User: What surface of the target does this antibody Fv cover? The target is a DUF4440 domain-containing protein from Rhizobium.

Target: MTVEYELLEAERALYDAMVRKDIGALEGILHSDLIFVHSTALVEDRPAYLASVAANRYRYESIVPRPGGITRAYGDFALMSAEVDMNATLHVQVVLGWVREASRWLLVLRHAARIP

Starting design: VH: DVQLQESGPSLVKPSQTLSLTCSVTGDASSVKVLSWIRKFPGNRLEYMGFVRDERRKFYNPSLKSRISITRDTSKNQYYLDLNSVTTEDTATYYCANDILDYWGQGTLVTVSA VL: DIVLTQSPATLSVTPGNSVSLSCRASQSIITILHWYQQKSHESPRLLIKYAKTLESGIPSRFSGSGSGTDFTLSINSVETEDFGMYFCQQVYYELTTFGGGTKLEIK

Computed backbone of the complex, before any changes:
Amino acid sequence: MTVEYELLEAERALYDAMVRKDIGALEGILHSDLIFVHSTALVEDRPAYLASVAANRYRYESIVPRPGGITRAYGDFALMSAEVDMNATLHVQVVLGWVREASRWLLVLRHAARIP
Amino acid sequence: DVQLQESGPSLVKPSQTLSLTCSVTGDASSVKVLSWIRKFPGNRLEYMGFVRDERRKFYNPSLKSRISITRDTSKNQYYLDLNSVTTEDTATYYCANDILDYWGQGTLVTVSA
Amino acid sequence: DIVLTQSPATLSVTPGNSVSLSCRASQSIITILHWYQQKSHESPRLLIKYAKTLESGIPSRFSGSGSGTDFTLSINSVETEDFGMYFCQQVYYELTTFGGGTKLEIK
């Protein structure tokens, strides 16, 4: 299984957990050093983001990467970039940063920017 | 606005390579990923693959090594090559963008001896 | 591969009546399904994104519903310009697949 395939599976697991608001799954995916940047420029760390999801602060109906995303791996660190449709109507550019610890990819960065 | 237009031969002989061009006009820079789709007689649609650039492509496994999708950014053109065609490759061929909300008009290619 | 099965294959309707078209996926695709219309001699036209979101410029008589494996396209009060082929498409994986289509024809 290639690193690229592992990262695509991690991305899918992340988006599924966000849509389902699955705190347990998110706790297994989010690194303790997480920097989560929303398309509004709101910045949350791991505890703040988990609390926001648990409080139903964000409406996640669907989170779907468009075709043609790219991956760059640097040993146990990787970046992924893709355009993403959120809730069908919000079109954003997303960068994900991952670190591999104990054979698991953990999310250390999510940055979204609106595409006009 | 973006406009997509397919061009190429309408008749290809079996065992030859089918080669098509998709020309992008209007806001061409908004098209970063280009897809090819075909519609067989009987209205079955098949996604063939996409190209972003030379390092990021996807091809339908059913087409395996027969397919090549490439781009020429200086001309805003994208190319489909399908090798070793048979009569089963007779279809209308379309180019489209990443999420398939913009389509070309389509071009019918008949594979016949 | 995710197989999409559309039913019925052909649907005959008198203009003014309402219809529903079915698309069933071989495994869950959550809501990651699009609907297209294709009239004779035209390219496919995107109607609905992500199971239920109406594309800009599409009349409100079209609507979509469903999640998981069962999806429905509904047309309330069919108009004469609505006759043609309808396809569903899953975009859950990079290898997107299409249903076999439903032909909507005048009764």

Advisor: It covers the target's R66–G69 loop, nearby strands carrying V64, E83 and D85, and a helix at R12. Numbering runs sequentially along each chain. Every effect described rests on how a structure prediction model scores the interface, so structures and outcomes alike are computed rather than measured.

User: Each round starts from the best design so far. What does VH D98Y/I99F with VL Y50R do?

Advisor: The predicted effect is strongly negative. Originally, VH D98 forms a salt bridge with target R66, VH I99 lies against that arginine, and VL Y50 hydrogen-bonds to target D85. The variant cannot be placed reliably, and no single mutation can be blamed.

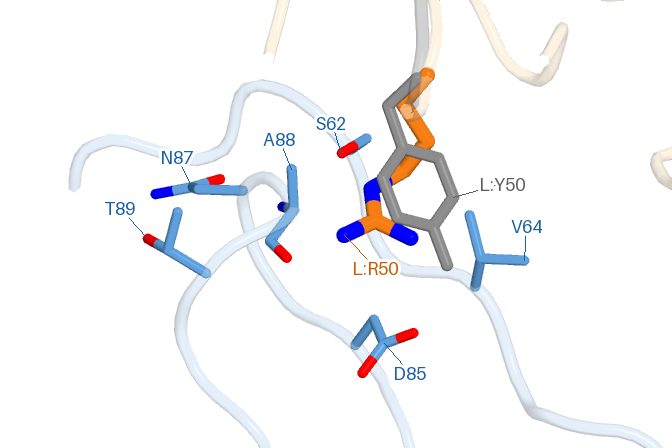
VL Y50R overlaid on the earlier pose near target V64, D85 and A88, with the old side chain gray, the new one orange and target residues blue. Dashes in these pictures mark polar contacts in a single prediction; the text counts only contacts that most of the models share.

User: What about VH F50Y?

Advisor: It is predicted to bind worse. The phenylalanine rests on target P67 and G68. Tyrosine adds only a hydroxyl, but without a dependable pose, contacts cannot explain the loss.

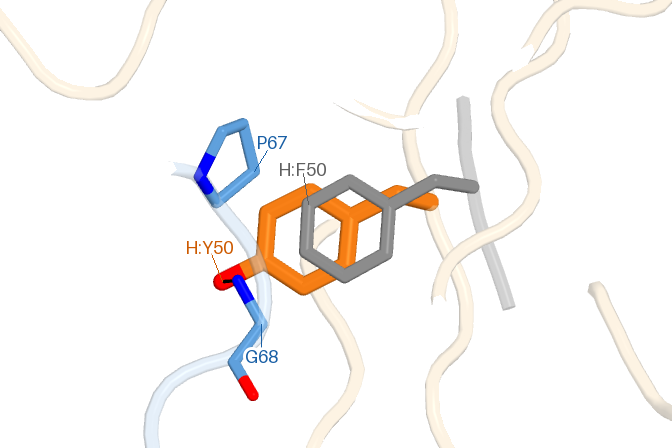
VH F50Y beside target P67 and G68.

User: And VH D98S with VL Y50I/Y92N?

Advisor: That is far inferior by the score. It removes the salt bridge to target R66 and the ring covering target V64, D85 and A88, while VL Y92 only grazes the helix to begin with. Where the replacements sit is uncertain.

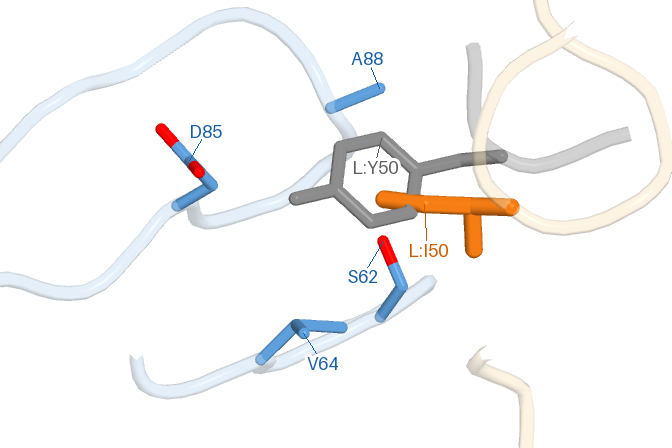
VL Y50I near target V64, D85 and A88.

User: How does VH I99P fare?

Advisor: It is predicted to be very harmful, with no trustworthy pose. Proline may distort CDR-H3 or lose the packing that isoleucine provides against target R66.

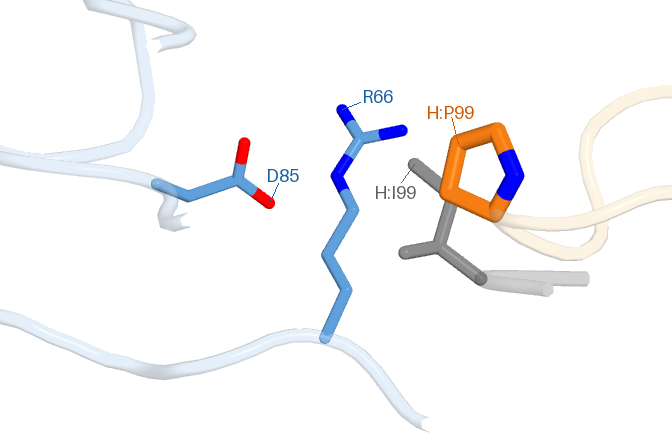
VH I99P overlaid on the earlier pose near target R66 and D85.

User: And VH I99F, at the same position?

Advisor: It is predicted to bind much worse, again without a clear placement. Phenylalanine is also hydrophobic, so the spot beside target R66 probably depends on shape as well.

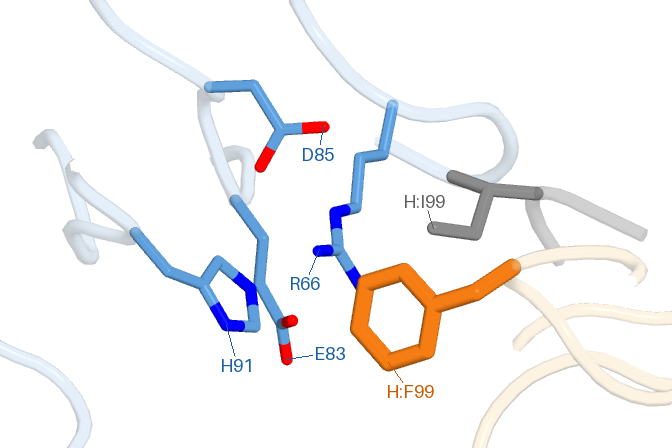
VH I99F overlaid on the earlier pose near target R66, E83 and D85.

User: What does VH R55A do?

Advisor: Its predicted effect is large and negative. VH R55 sits near target R72, so removing a like charge might seem attractive, yet the pose becomes uncertain. The contacts do not explain why.

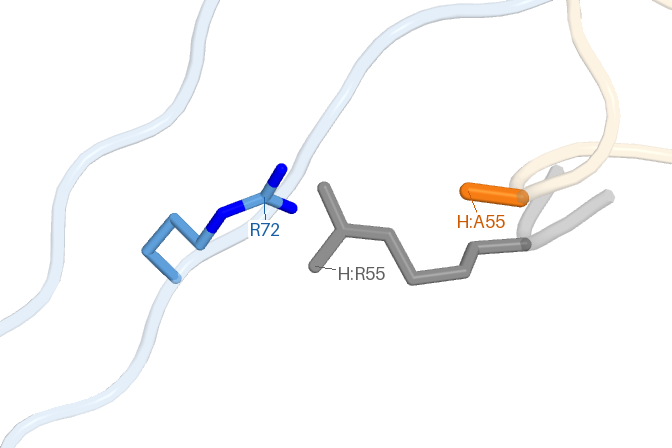
VH R55A beside target R72.

User: What about VL E94Y?

Advisor: It is far superior by the score and becomes the best design so far. The glutamate in CDR-L3 has no stable partner, whereas tyrosine lies against target Y5 and L8, a hydrophobic patch that likely suits a ring. The pose also shifts: VH R52 leaves target G68 and I70 and replaces VH K32 in a salt bridge with target E83, while VL Y92 gains a backbone hydrogen bond to target R12.

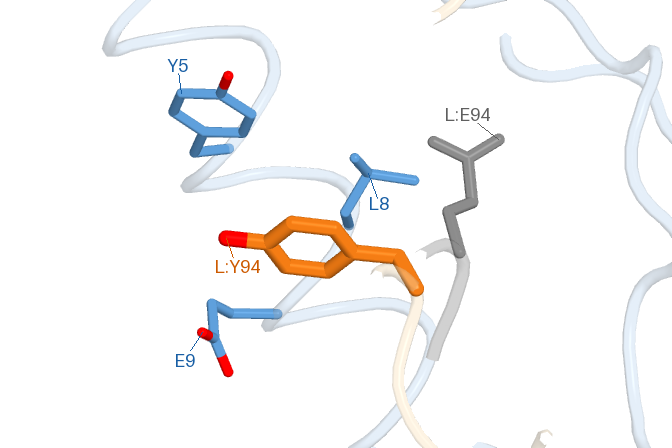
VL E94Y near target Y5, L8 and E9, with the old binder overlaid on the new pose.

User: From there, what does VL I32A/Y50N/Y93N do?

Advisor: It is predicted to be harmful. VL A32 keeps little of the isoleucine's contact with target S62 and V64, VL N50 hydrogen-bonds to target S62 instead of D85, and VL N93 loses target E9. The smaller side chains probably cover this surface less well.

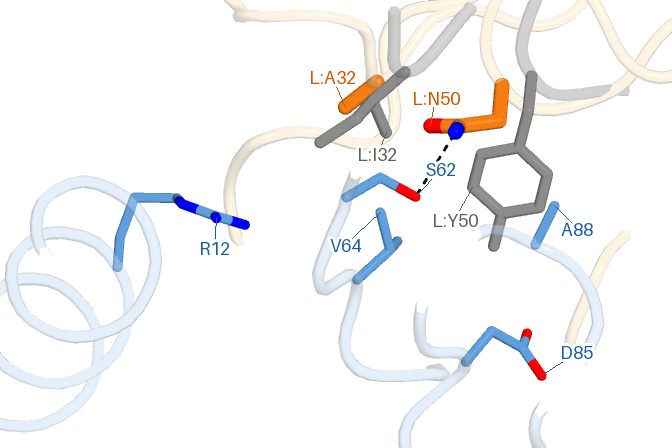
VL Y50N and I32A near target S62, V64, D85 and A88.

User: How about VH F50Y/D98A with VL I30Y?

Advisor: This round is predicted to be helpful, and all three mutations carry forward. VL Y30 extends the contact at target V19 to D16 and R20, hydrogen-bonding to the latter. VH Y50 adds a hydrogen bond to the target G68 backbone, while VH A98 gives up the salt bridge to target R66. VH F50Y alone is unfavorable in the starting design, so either its setting matters or the other mutations outweigh it.

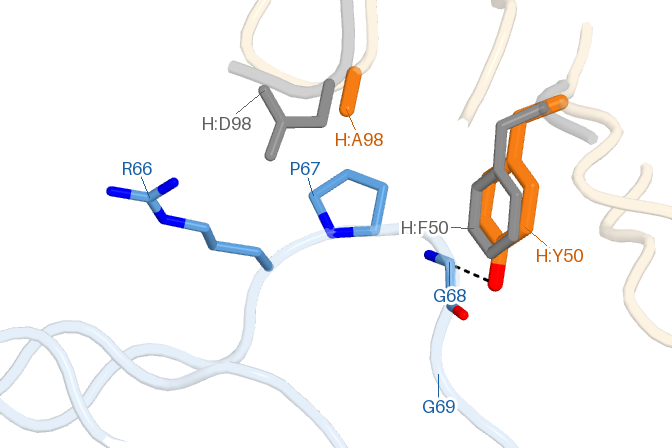
VH F50Y and D98A along target R66 to G69.

User: What happens with VH R56Q and VL Y50N/Y94S?

Advisor: Binding is predicted to be much worse. The mutations replace VH R56 against target G69 and I70, plus the tyrosines over target V64 and Y5. No reliable pose emerges, perhaps because several patches weaken together.

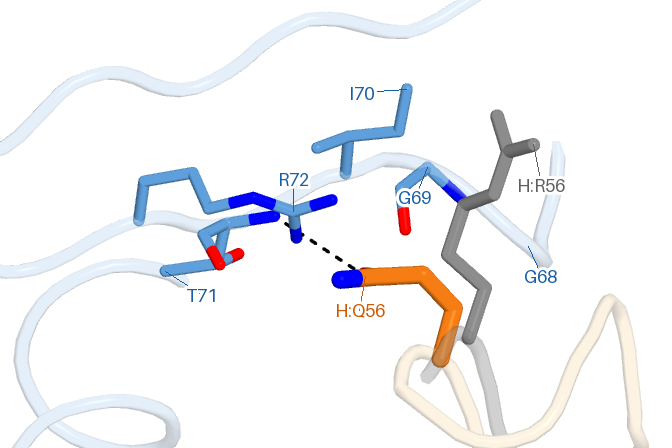
VH R56Q near target G69, I70 and R72.

User: And VH Y50F with VL Y30I/Y94E?

Advisor: These reversions are far inferior by the score and leave the placement unresolved. They remove the hydroxyl beside target G68 and two rings lying on the target's helical surface. Losing VL Y94 probably matters, given its effect alone, but this round does not isolate it.

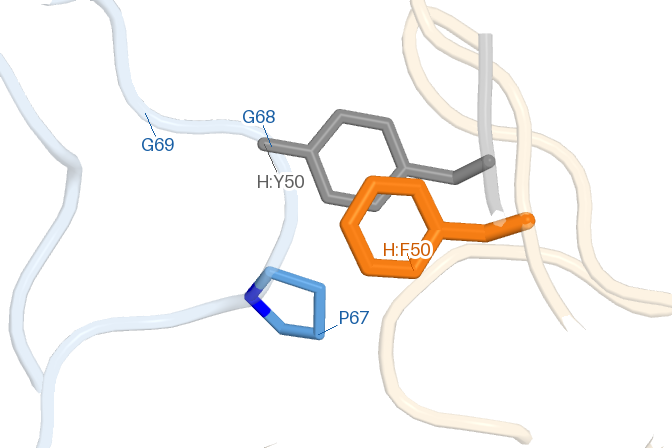
VH Y50F beside target P67, G68 and G69.

User: What about VL Y50V/Y92R/Y94S?

Advisor: The predicted effect is strongly negative. In a shifted pose, VL R92 gains a salt bridge with target D16, but VL V50 only skims the surface and VL S94 loses target Y5, L8 and E9. The charge pair apparently cannot make up for the lost packing.

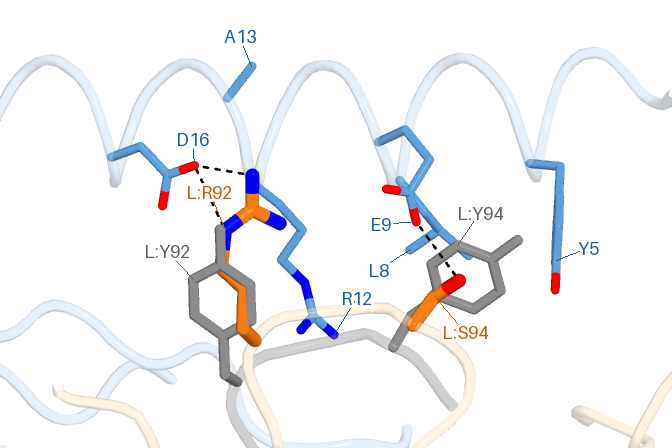
VL Y92R and Y94S near target Y5, L8, R12 and D16.

User: How does VH A28S with VL T53I fare?

Advisor: It is predicted to bind better, and both mutations are kept. VH position 28 has no lasting target contact either way. VL I53 brushes target A88 and T89, where threonine has no steady contact, but so light a touch hardly explains the gain.

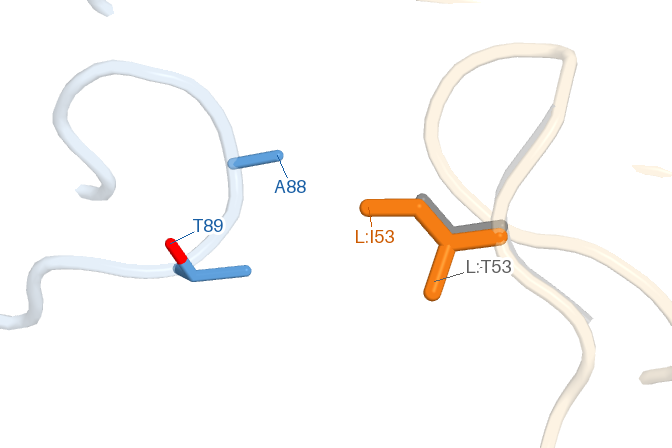
VL T53I beside target A88 and T89.

User: What does VL Y30E do?

Advisor: It is predicted to be harmless but brings no gain, so tyrosine stays. Glutamate keeps the contact with target V19, loses R20 and sits near the like-charged D16. VL Y50 also loses its hydrogen bond to target D85, suggesting that neither this bond nor the VL Y30 ring is essential.

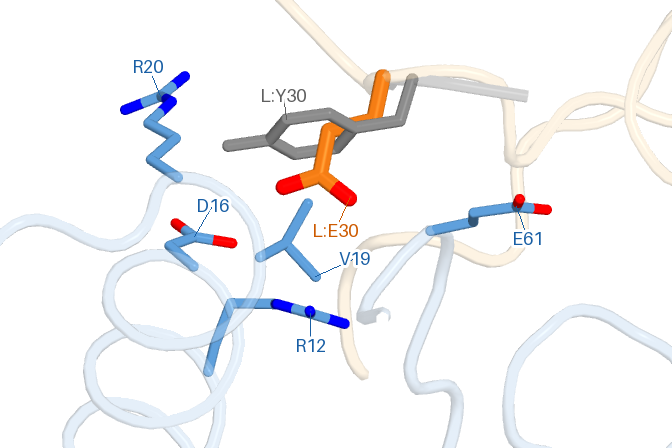
VL Y30E near target D16, V19 and R20.

User: And VH Y59H/I99L with VL Y30R?

Advisor: That is inferior by the score. VH H59 turns a faint contact with target Y5 into a backbone hydrogen bond, and VH L99 still meets target R66. However, VL R30 retains only target V19, and VL Y50 loses target D85. Similar losses are tolerated with VL Y30E, so the cause is unclear.

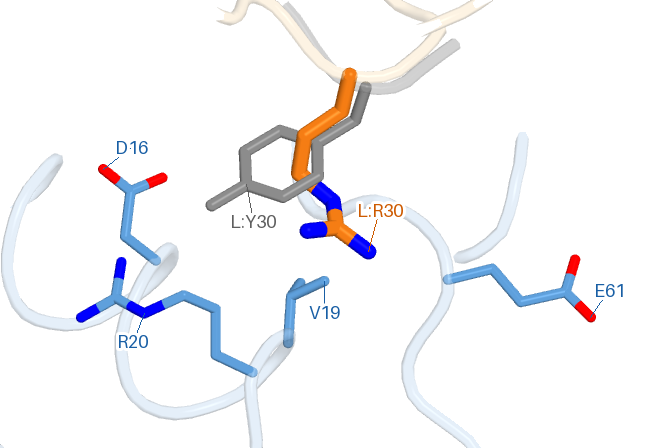
VL Y30R near target D16, V19 and R20.

User: What about VH Y50S/R55K with VL I32F?

Advisor: It is predicted to be very harmful, with no dependable pose. Serine removes the ring on target P67 and G68, lysine replaces an arginine now resting against target R72, and phenylalanine may crowd target S62 and V64. Any of these could contribute.

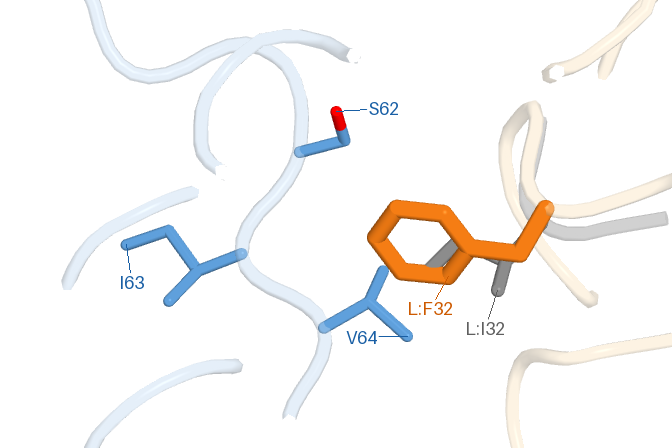
VL I32F beside target S62, I63 and V64.

User: And VH R56F with VL Y93W?

Advisor: The predicted effect is about neutral, and neither is kept. VH F56 holds target I70 and trades G69 for R72, which VH R55 no longer rests on. VL W93 lies against target E9 and R12 but lacks the tyrosine's hydrogen bond to E9. Gains and losses may cancel.

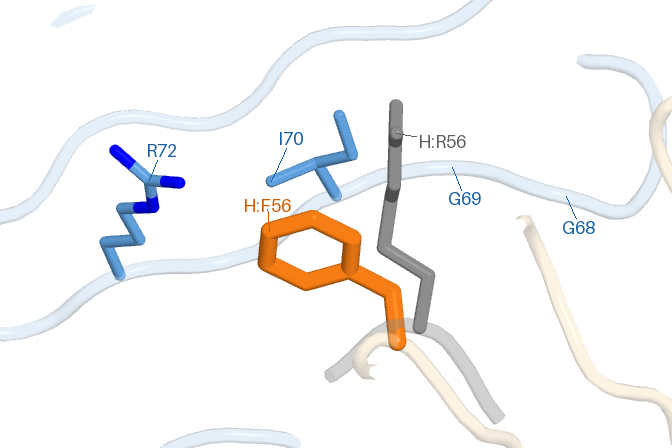
VH R56F near target G69, I70 and R72.

User: Which design is best overall?

Advisor: The one carrying VH A28S/F50Y/D98A and VL I30Y/T53I/E94Y. It is predicted to bind far better than the start, with a confidently modelled interface.

Final design: VH: DVQLQESGPSLVKPSQTLSLTCSVTGDSSSVKVLSWIRKFPGNRLEYMGYVRDERRKFYNPSLKSRISITRDTSKNQYYLDLNSVTTEDTATYYCANAILDYWGQGTLVTVSA VL: DIVLTQSPATLSVTPGNSVSLSCRASQSIYTILHWYQQKSHESPRLLIKYAKILESGIPSRFSGSGSGTDFTLSINSVETEDFGMYFCQQVYYYLTTFGGGTKLEIK

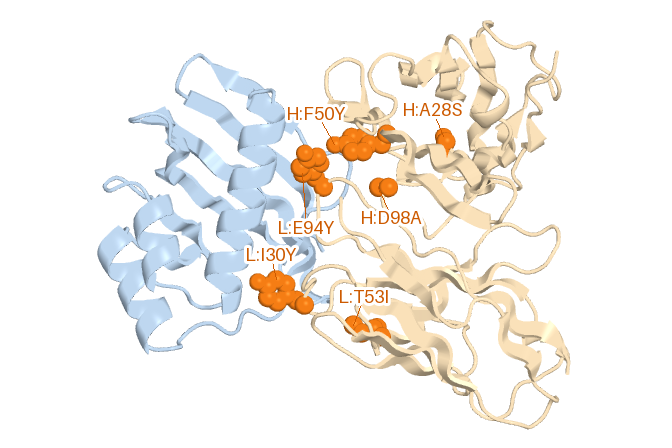
The whole final complex, with the target pale blue, the binder pale orange and side chains that differ from the start as orange spheres.

User: What does this target want from a binder?

Advisor: The predictions favor aromatic coverage of its helical surface, most clearly VL Y94 on target Y5, L8 and E9. VL Y92 and Y93 add packing and hydrogen bonds along target E9, R12 and D16, while VL position 30 accepts tyrosine or glutamate. Around target V64, they favor VL I32 and Y50, though that evidence comes from combined mutations.

Along target R66 to R72, they favor isoleucine at VH 99, a ring at VH 50 and arginine at VH 55, despite the neighboring positive charge. The salt bridge from VH 98 appears dispensable in the improved design. They disfavor proline or phenylalanine at VH 99, alanine at VH 55, and exchanging several interface tyrosines for small side chains, even when a new salt bridge comes with the change.